# Shaping a minibinder against a bacterial HIT protein

The target was a bacterial histidine triad (HIT) protein.

Target sequence: MSDETCIFCDIAANKMPAFRIYEDDRTLAFADINPATPGHTLVIPKQHYVNIMELTPGDVAAVHQTVQRVARAIKATLKPEGIMIAQLNGAAAGQVIMHYHVHLIPRNPGDALSAMSWQMKPGDMAQIEKLAAQIASVL

Starting binder sequence: MIEFENVKNLEDIEELLDAVERSGNLDYSEYVILYQFLNEIASSSASFKEFRSVYREMYKAQFNNDDEKFRKAFKAMIKLIRKFLEEKKKQ

A model of the two together, with the target as the first chain:
């Protein structure tokens, strides 16, 4: 049904408005209107893919070439101390919009994300070795 | 909007909805929490067309700085979230 169209597909097709930053025949970069930090940018393939497992190798390359181009532009203009690049796959990882998108989030000390942390702990070396072998075995 | 932070506590969402209905107002941080919850519902359920429509209207209103349309769409979102919270409690 037409009303099940992805909002990012509609942005790419100019059916929904966006502040466009960069565009080529395969990709679009536009500003997030609910930015985590000033300059928060999204990069999408124009073709609809839900997650990283669905992209063709060619569109993986095209998206991440645009990510690099935009990251350099963010660095040159906003001069953040860092840039967070995040891509989420599946609801459990925090994916909300089911169109593959890469976040570029300018970072500075004390910014809005500074209260977030990943809790890290020493790993079990035997389990780590086993899981690494299991992952490798299907590649 | 950042997508790696999720609100998973139904009691927190319910308290937020209660506060919003009492005040008739919502600050931006509260909006972000409800927005993430609404998108989780739309992506994990039978794809309710109403939620997707409300989401698109809110985005457009926000982009255009149309406060009246934004508030109208936000009220519709609150109503739909309340409905789903009640349904989820019965499970």
């Amino acid at each position: 049904m037409s009303d099940e169209t992805c909002i990012f597909c509609d942005i790419a097709a100019n059916k929904m408005p966006a502040f466009r930053i960069y565009e080529d025949d395969r990709t679009l970069a536009f500003a997030d209107i609910n930015p985590a930090t000033p300059g928060h940018t999204l990069v999408i393939p124009k073709q609809h893919y839900v997650n990283i497992m669905e992209l063709t190798p060619g569109d993986v390359a095209a998206v991440h070439q645009t990510v690099q181009r935009v990251a350099r532009a963010i660095k040159a203009t906003l001069k953040p101390e860092g840039i967070m690049i995040a891509q989420l796959n599946g609801a459990a990882a925090g994916q909300v919009i089911m169109h593959y998108h890469v976040h570029l989030i300018p970072r500075n000390p004390g910014d809005a994300l500074s209260a977030m942390s990943w809790q890290m702990k020493p790993g079990d070396m035997a389990q780590i070795e086993k899981l690494a072998a299991q992952i490798a075995s299907v590649l | 909007m950042i997508e790696f932070e999720n609100v998973k506590n139904l009691e927190d969402i319910e308290e937020l909805l209660d506060a919003v209905e009492r005040s008739g107002n919502l600050d931006y941080s509260e909006y972000v929490i409800l927005y993430q919850f609404l998108n989780e519902i739309a992506s994990s359920s039978a794809s309710f067309k109403e939620f997707r429509s409300v989401y698109r209207e809110m985005y457009k209103a926000q982009f255009n700085n149309d406060d009246e349309k934004f508030r109208k769409a936000f009220k519709a979102m609150i109503k739909l979230i309340r409905k789903f919270l009640e349904e989820k409690k019965k499970q």

All structures and changes in binding described here were predicted by computation, and none was checked by experiment.

## The binder's opening loop and central helices

The first variant combined F4Q and R56M. In the starting parent, binder F4 rested against target L88 and M116, while R56, on helix 3, formed a salt bridge with target D10. Predicted affinity was about the same, so the parent stayed. The binder shifted, Q4 found no steady partner, and M56 met target I7. That hydrophobic contact may have offset the losses.

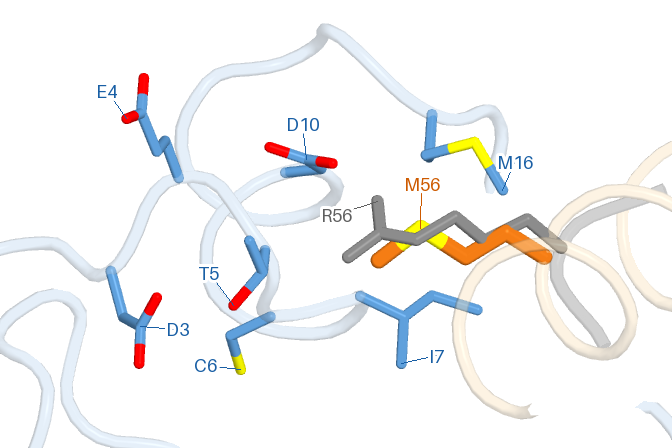
R56M near target I7, D10 and M16, with the old side chain gray, the new one orange and target residues blue. Dashes in these pictures mark polar contacts in a single prediction; the text follows the consensus of the predictions, so the two can differ.

Next came N6K and Y28E, at binder positions that grazed target A91 and N34, respectively. The variant scored level with the parent and was set aside. K6 lay against target A92 and E28 had no stable contact, suggesting an exchange of minor interactions.

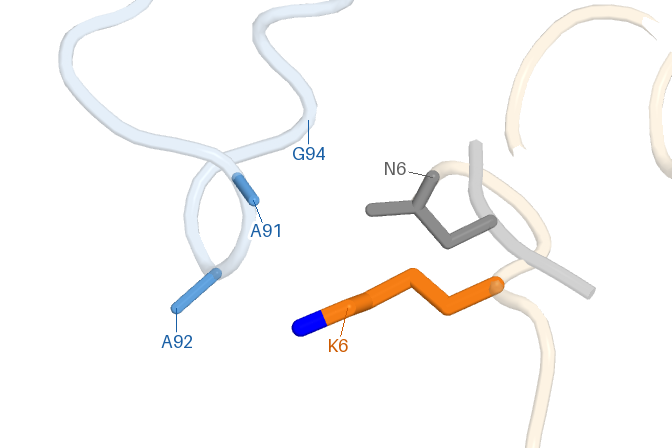
N6K beside target A91, A92 and G94.

N39F replaced a helix 2 asparagine that just reached target V96. The score was essentially unchanged, and the mutation was not kept. The ring lay across target V96, I97 and M98, so added contact alone did not raise predicted affinity.

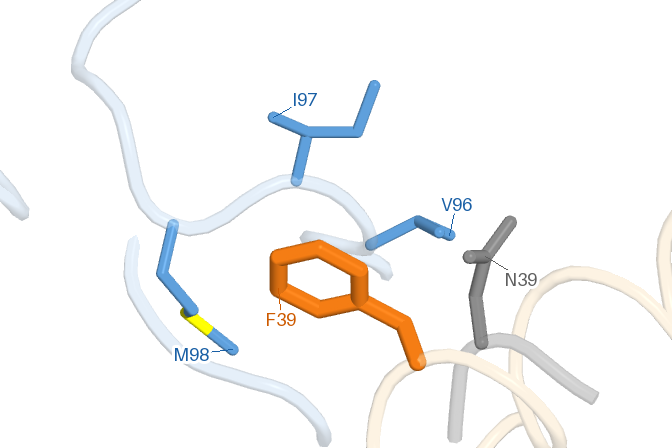
N39F with target V96, I97 and M98.

M1L changed the binder's first residue, which had no steady partner. It tied with the parent and was dropped. In a shifted pose, L1 skimmed target M84, A86, L88 and M116, perhaps too lightly to matter, and binder R52 gained a hydrogen bond to target T5.

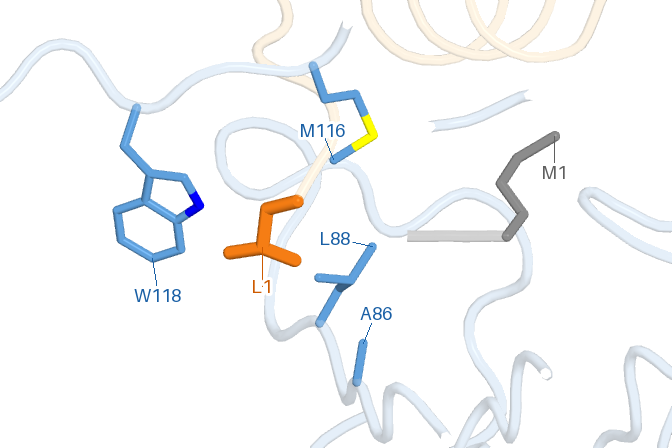
M1L near target A86, L88, M116 and W118, with the old binder laid onto the new pose.

## Helix 3 and the target's N-terminal region

E3H, N39M and F63E were tried together. Binder E3 and N39 only brushed target G94 and V96, whereas F63 nestled among target P17, A18, F19 and I33. The variant scored far below the parent and was discarded. No reliable binding arrangement emerged. Putting a charge into the ring's largely nonpolar site was the likeliest cause, though F63E was never tested alone.

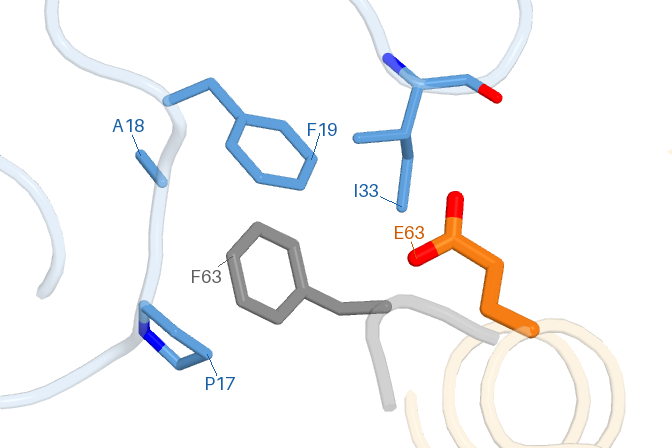
F63E among target P17, A18, F19 and I33, with the variant laid onto the parent's pose.

R56K exchanged the arginine paired with target D10 for another positive residue. Predicted affinity increased, and this variant became the parent. K56 kept the salt bridge, lay along target T5 and I7, and hydrogen-bonded to the backbone of target E4. As the pose shifted, binder K49 reached target T5, and binder R52 formed a salt bridge with target D3 and a hydrogen bond with T5. Lysine's smaller charged tip probably let the helix settle more snugly here.

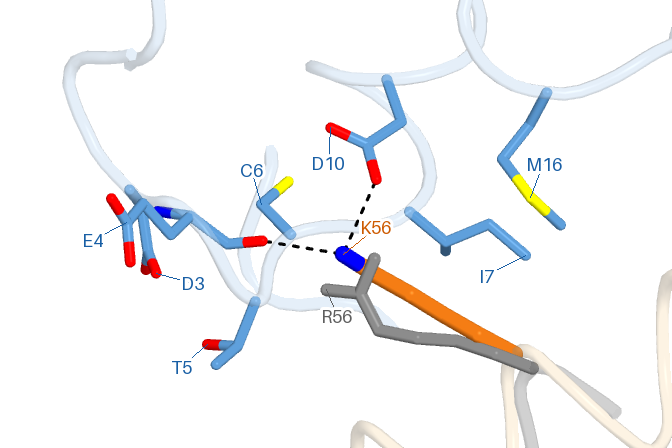
R56K with target D3, E4, T5, I7 and D10.

The next variant carried E5I, Y31L and K49R. Binder E5 had no regular partner, Y31 touched target V96, and K49 touched target T5. With the score about even, the parent was retained. Neither I5 nor L31 held a contact, R49 only grazed T5, and binder R52 lost its bridge to target D3. Those interactions appeared dispensable in this setting.

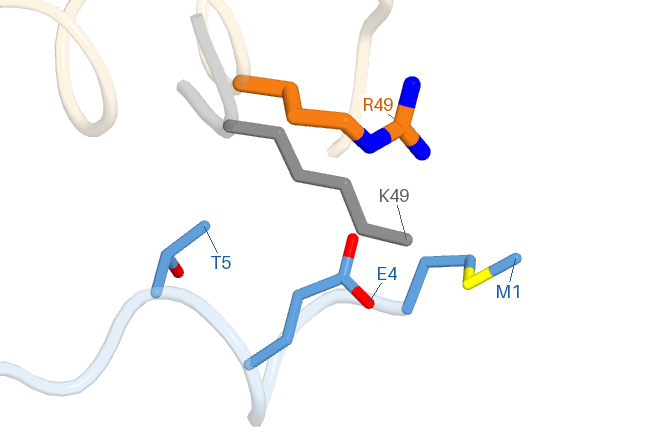
K49R near target M1, E4 and T5.

Y35W and F63L were then combined with the reversal K56R. Binder Y35 had rested on target V96, F63 on the patch around target F19, and K56 on target E4, T5, I7 and D10. The variant was inferior by the score and was rejected. W35 added target I97 and a hydrogen bond to the V96 backbone, but L63 lost target I33. R56 kept D10 and met target M16, while the shifted helix gave up its contacts with target D3 through T5. Undoing R56K plausibly contributed, as might the smaller side chain at 63.

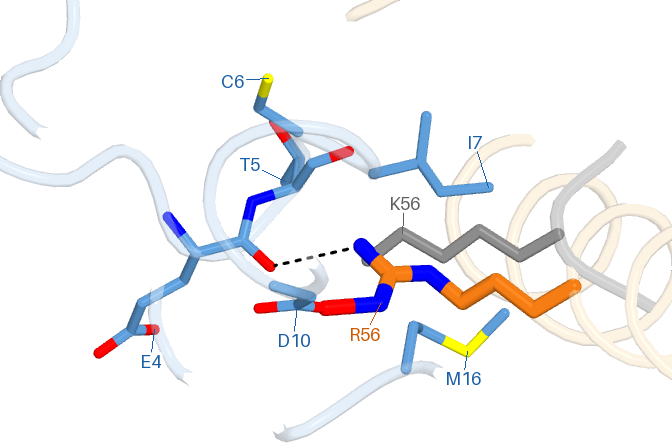
K56R beside target E4, T5, I7, D10 and M16.

## The binding faces of helices 2 and 3

Y35W, Q36I and N39D all altered helix 2. In the parent, Y35 touched target V96, Q36 hydrogen-bonded to the backbone of target A91, and N39 lay against target M98. Predicted affinity decreased, so none was kept. I36 met V96, W35 barely reached it, D39 had no steady partner, and binder K49 left target T5. Isoleucine's side chain cannot replace glutamine's hydrogen bond, which may explain part of the decline.

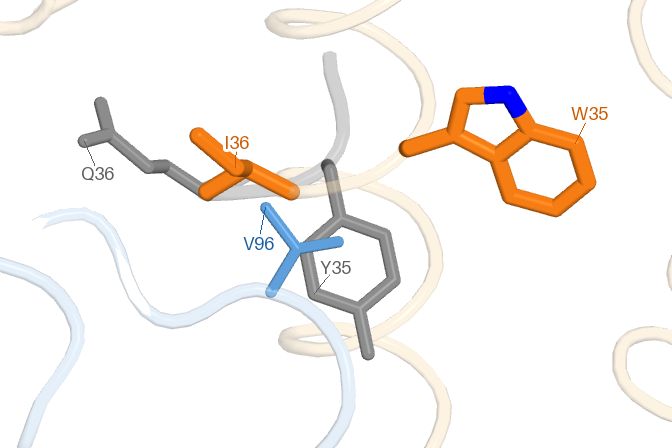
Q36I and Y35W around target V96, with the old binder laid onto the new pose.

Another variant joined N39Q, K56W and Y59K. Binder N39 touched target M98 and K56 bridged to target D10. Y59 fitted against target I7, M16 and I33 while hydrogen-bonding to the P17 backbone. The combination was far inferior by the score and was abandoned. It could not be placed on the target with confidence. Losing both the tyrosine ring and the salt bridge probably undermined helix 3's fit, but the effects could not be separated.

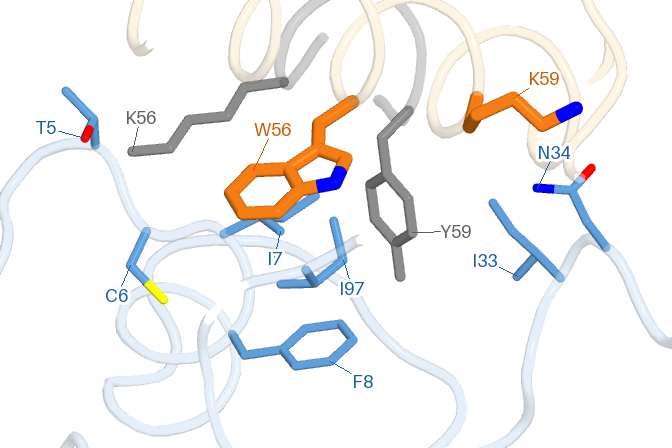
K56W and Y59K near target T5, I7, F8 and I33, with the variant laid onto the parent's pose.

K56N alone replaced the lysine that spanned target E4, T5, I7 and D10. It scored below the parent, which stayed. N56 made only glancing contact with target I7, D10 and M16, the pose moved, and binder K49 and R52 lost their hold around target T5. Asparagine was probably too short, as well as uncharged, to stand in for lysine.

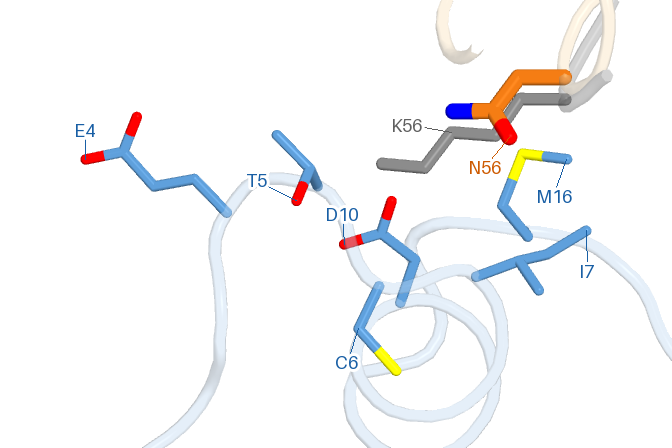
K56N with target T5, I7, D10 and M16.

## The opening loop, helix 2 and the helices behind them

I2F, S23K and Y31L came next. Of the original residues, only Y31 had a steady target partner, V96. The variant scored above the parent and replaced it. F2 settled against M84 on a target strand, L31 kept the V96 contact, and K23 stayed free of the target. Binder M1 also gained target W118, and binder F4 gained target A93 and G94. The new ring may have seated the opening loop on this hydrophobic surface, although no variant isolated it.

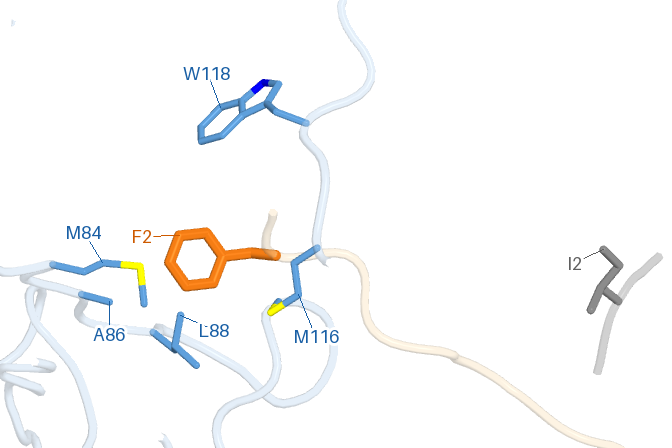
I2F near target M84, L88, M116 and W118, with the old binder laid onto the new pose.

E14D, V20L and F84L changed residues in helices 1 and 4 that had no lasting contact with the target. The result was superior by the score, and all three were carried forward. The new residues also stayed off the interface, yet binder Y35 and N39 gained target A91, and binder F51 gained target V96. Binder K49 lost its contact with target T5, and K56 lost a hydrogen bond to that residue's backbone. Repacking within the binder was one possibility, but the contacts gave no clear explanation.

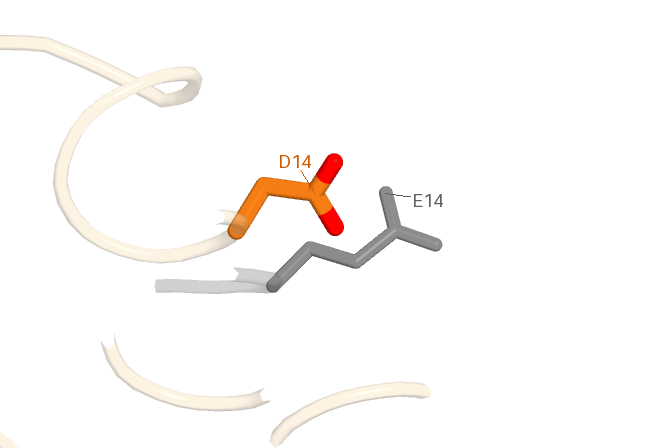
E14D on the binder, with no target residue close enough to draw.

N39D was then paired with K83R. Binder N39 now sat against target A91, while K83 had no target partner. Predicted affinity increased, making this the new parent. D39 stayed against A91, R83 remained unengaged, and binder E3 picked up target S117. These small changes left the cause unclear. N39D had earlier been part of a lower-scoring variant, so its own contribution remained uncertain.

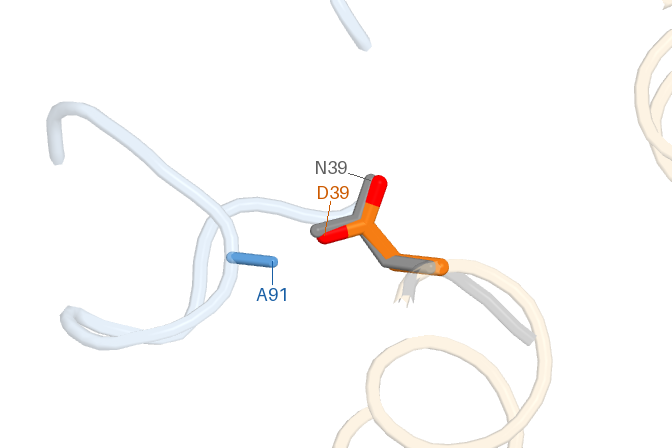
N39D beside target A91.

F74L shrank a helix 4 side chain with no steady target contact. The score hardly moved, and F74 was retained. L74 likewise stayed off the target, and binder E3 lost target S117, suggesting that this contact mattered little.

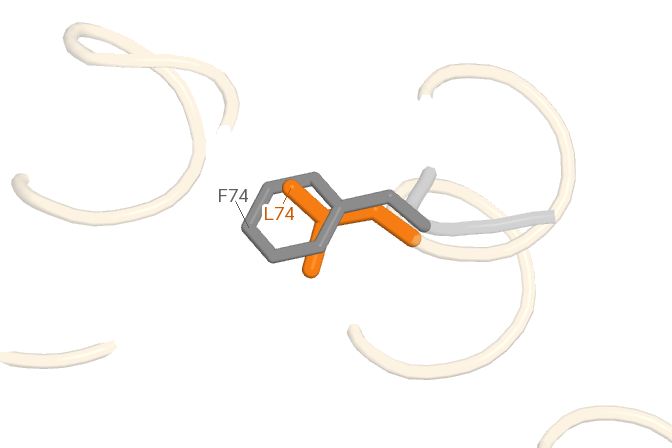
F74L on the binder, with no target residue within drawing distance.

Y28H replaced a helix 2 tyrosine that leaned on target V96 and hydrogen-bonded to the backbone of target G94. Predicted affinity was comparable, and the parent was kept. H28 merely brushed G94. Other binder residues around V96 may have made the tyrosine expendable.

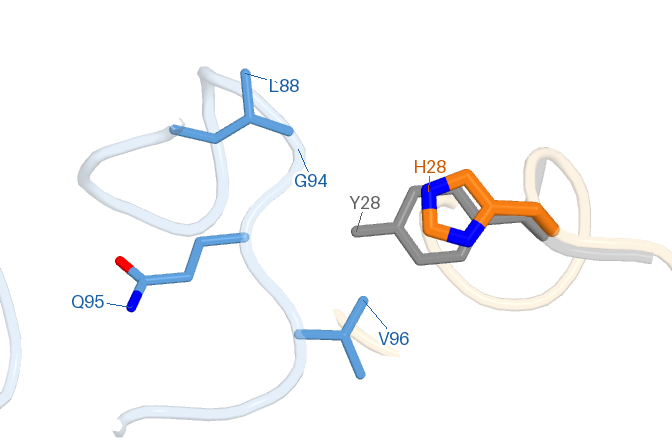
Y28H near target L88, G94, Q95 and V96.

## The interface as a whole

The best design carried I2F, E14D, V20L, S23K, Y31L, N39D, R56K, K83R and F84L. It scored far above the starting binder, and its interface was predicted with confidence.

Final binder sequence: MFEFENVKNLEDIDELLDALERKGNLDYSELVILYQFLDEIASSSASFKEFRSVYKEMYKAQFNNDDEKFRKAFKAMIKLIRRLLEEKKKQ

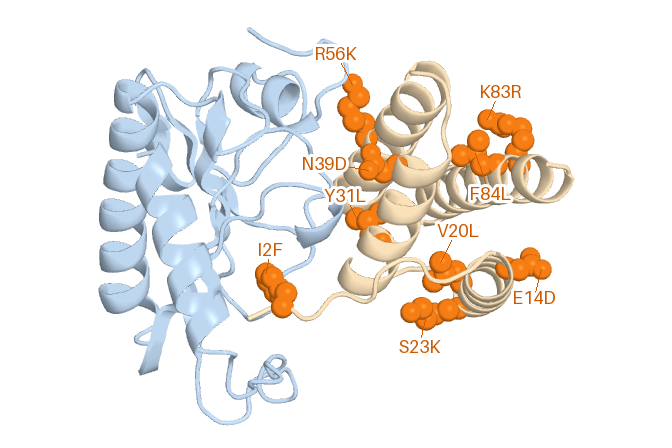
The final complex, with the target pale blue, the binder pale orange and side chains that differ from the start as orange spheres.

On binder helix 3, the predictions favored lysine at 56, pairing with target D10 while lying along T5, I7 and M16. They also favored keeping aromatic rings at 59 and 63. Binder Y59 combined packing against target I7, I11, M16 and I33 with a hydrogen bond to the P17 backbone, and F63 covered target P17, A18, F19 and I33. Binder R52 and Q62 added hydrogen bonds to target T5 and N34.

Elsewhere, the favored design surrounded target V96 with aromatic and aliphatic side chains at binder positions 28, 31, 32, 35 and 51, and kept glutamine at 36 to bond with the backbone of target A91. A large hydrophobic side chain at binder position 2 fitted among target M84, L88, I105, L113 and M116.

The predictions argued against arginine or asparagine in place of binder K56. With less certainty, because the mutations came in groups, they also argued against charges at 59 or 63 and against giving up the hydrogen bond at 36.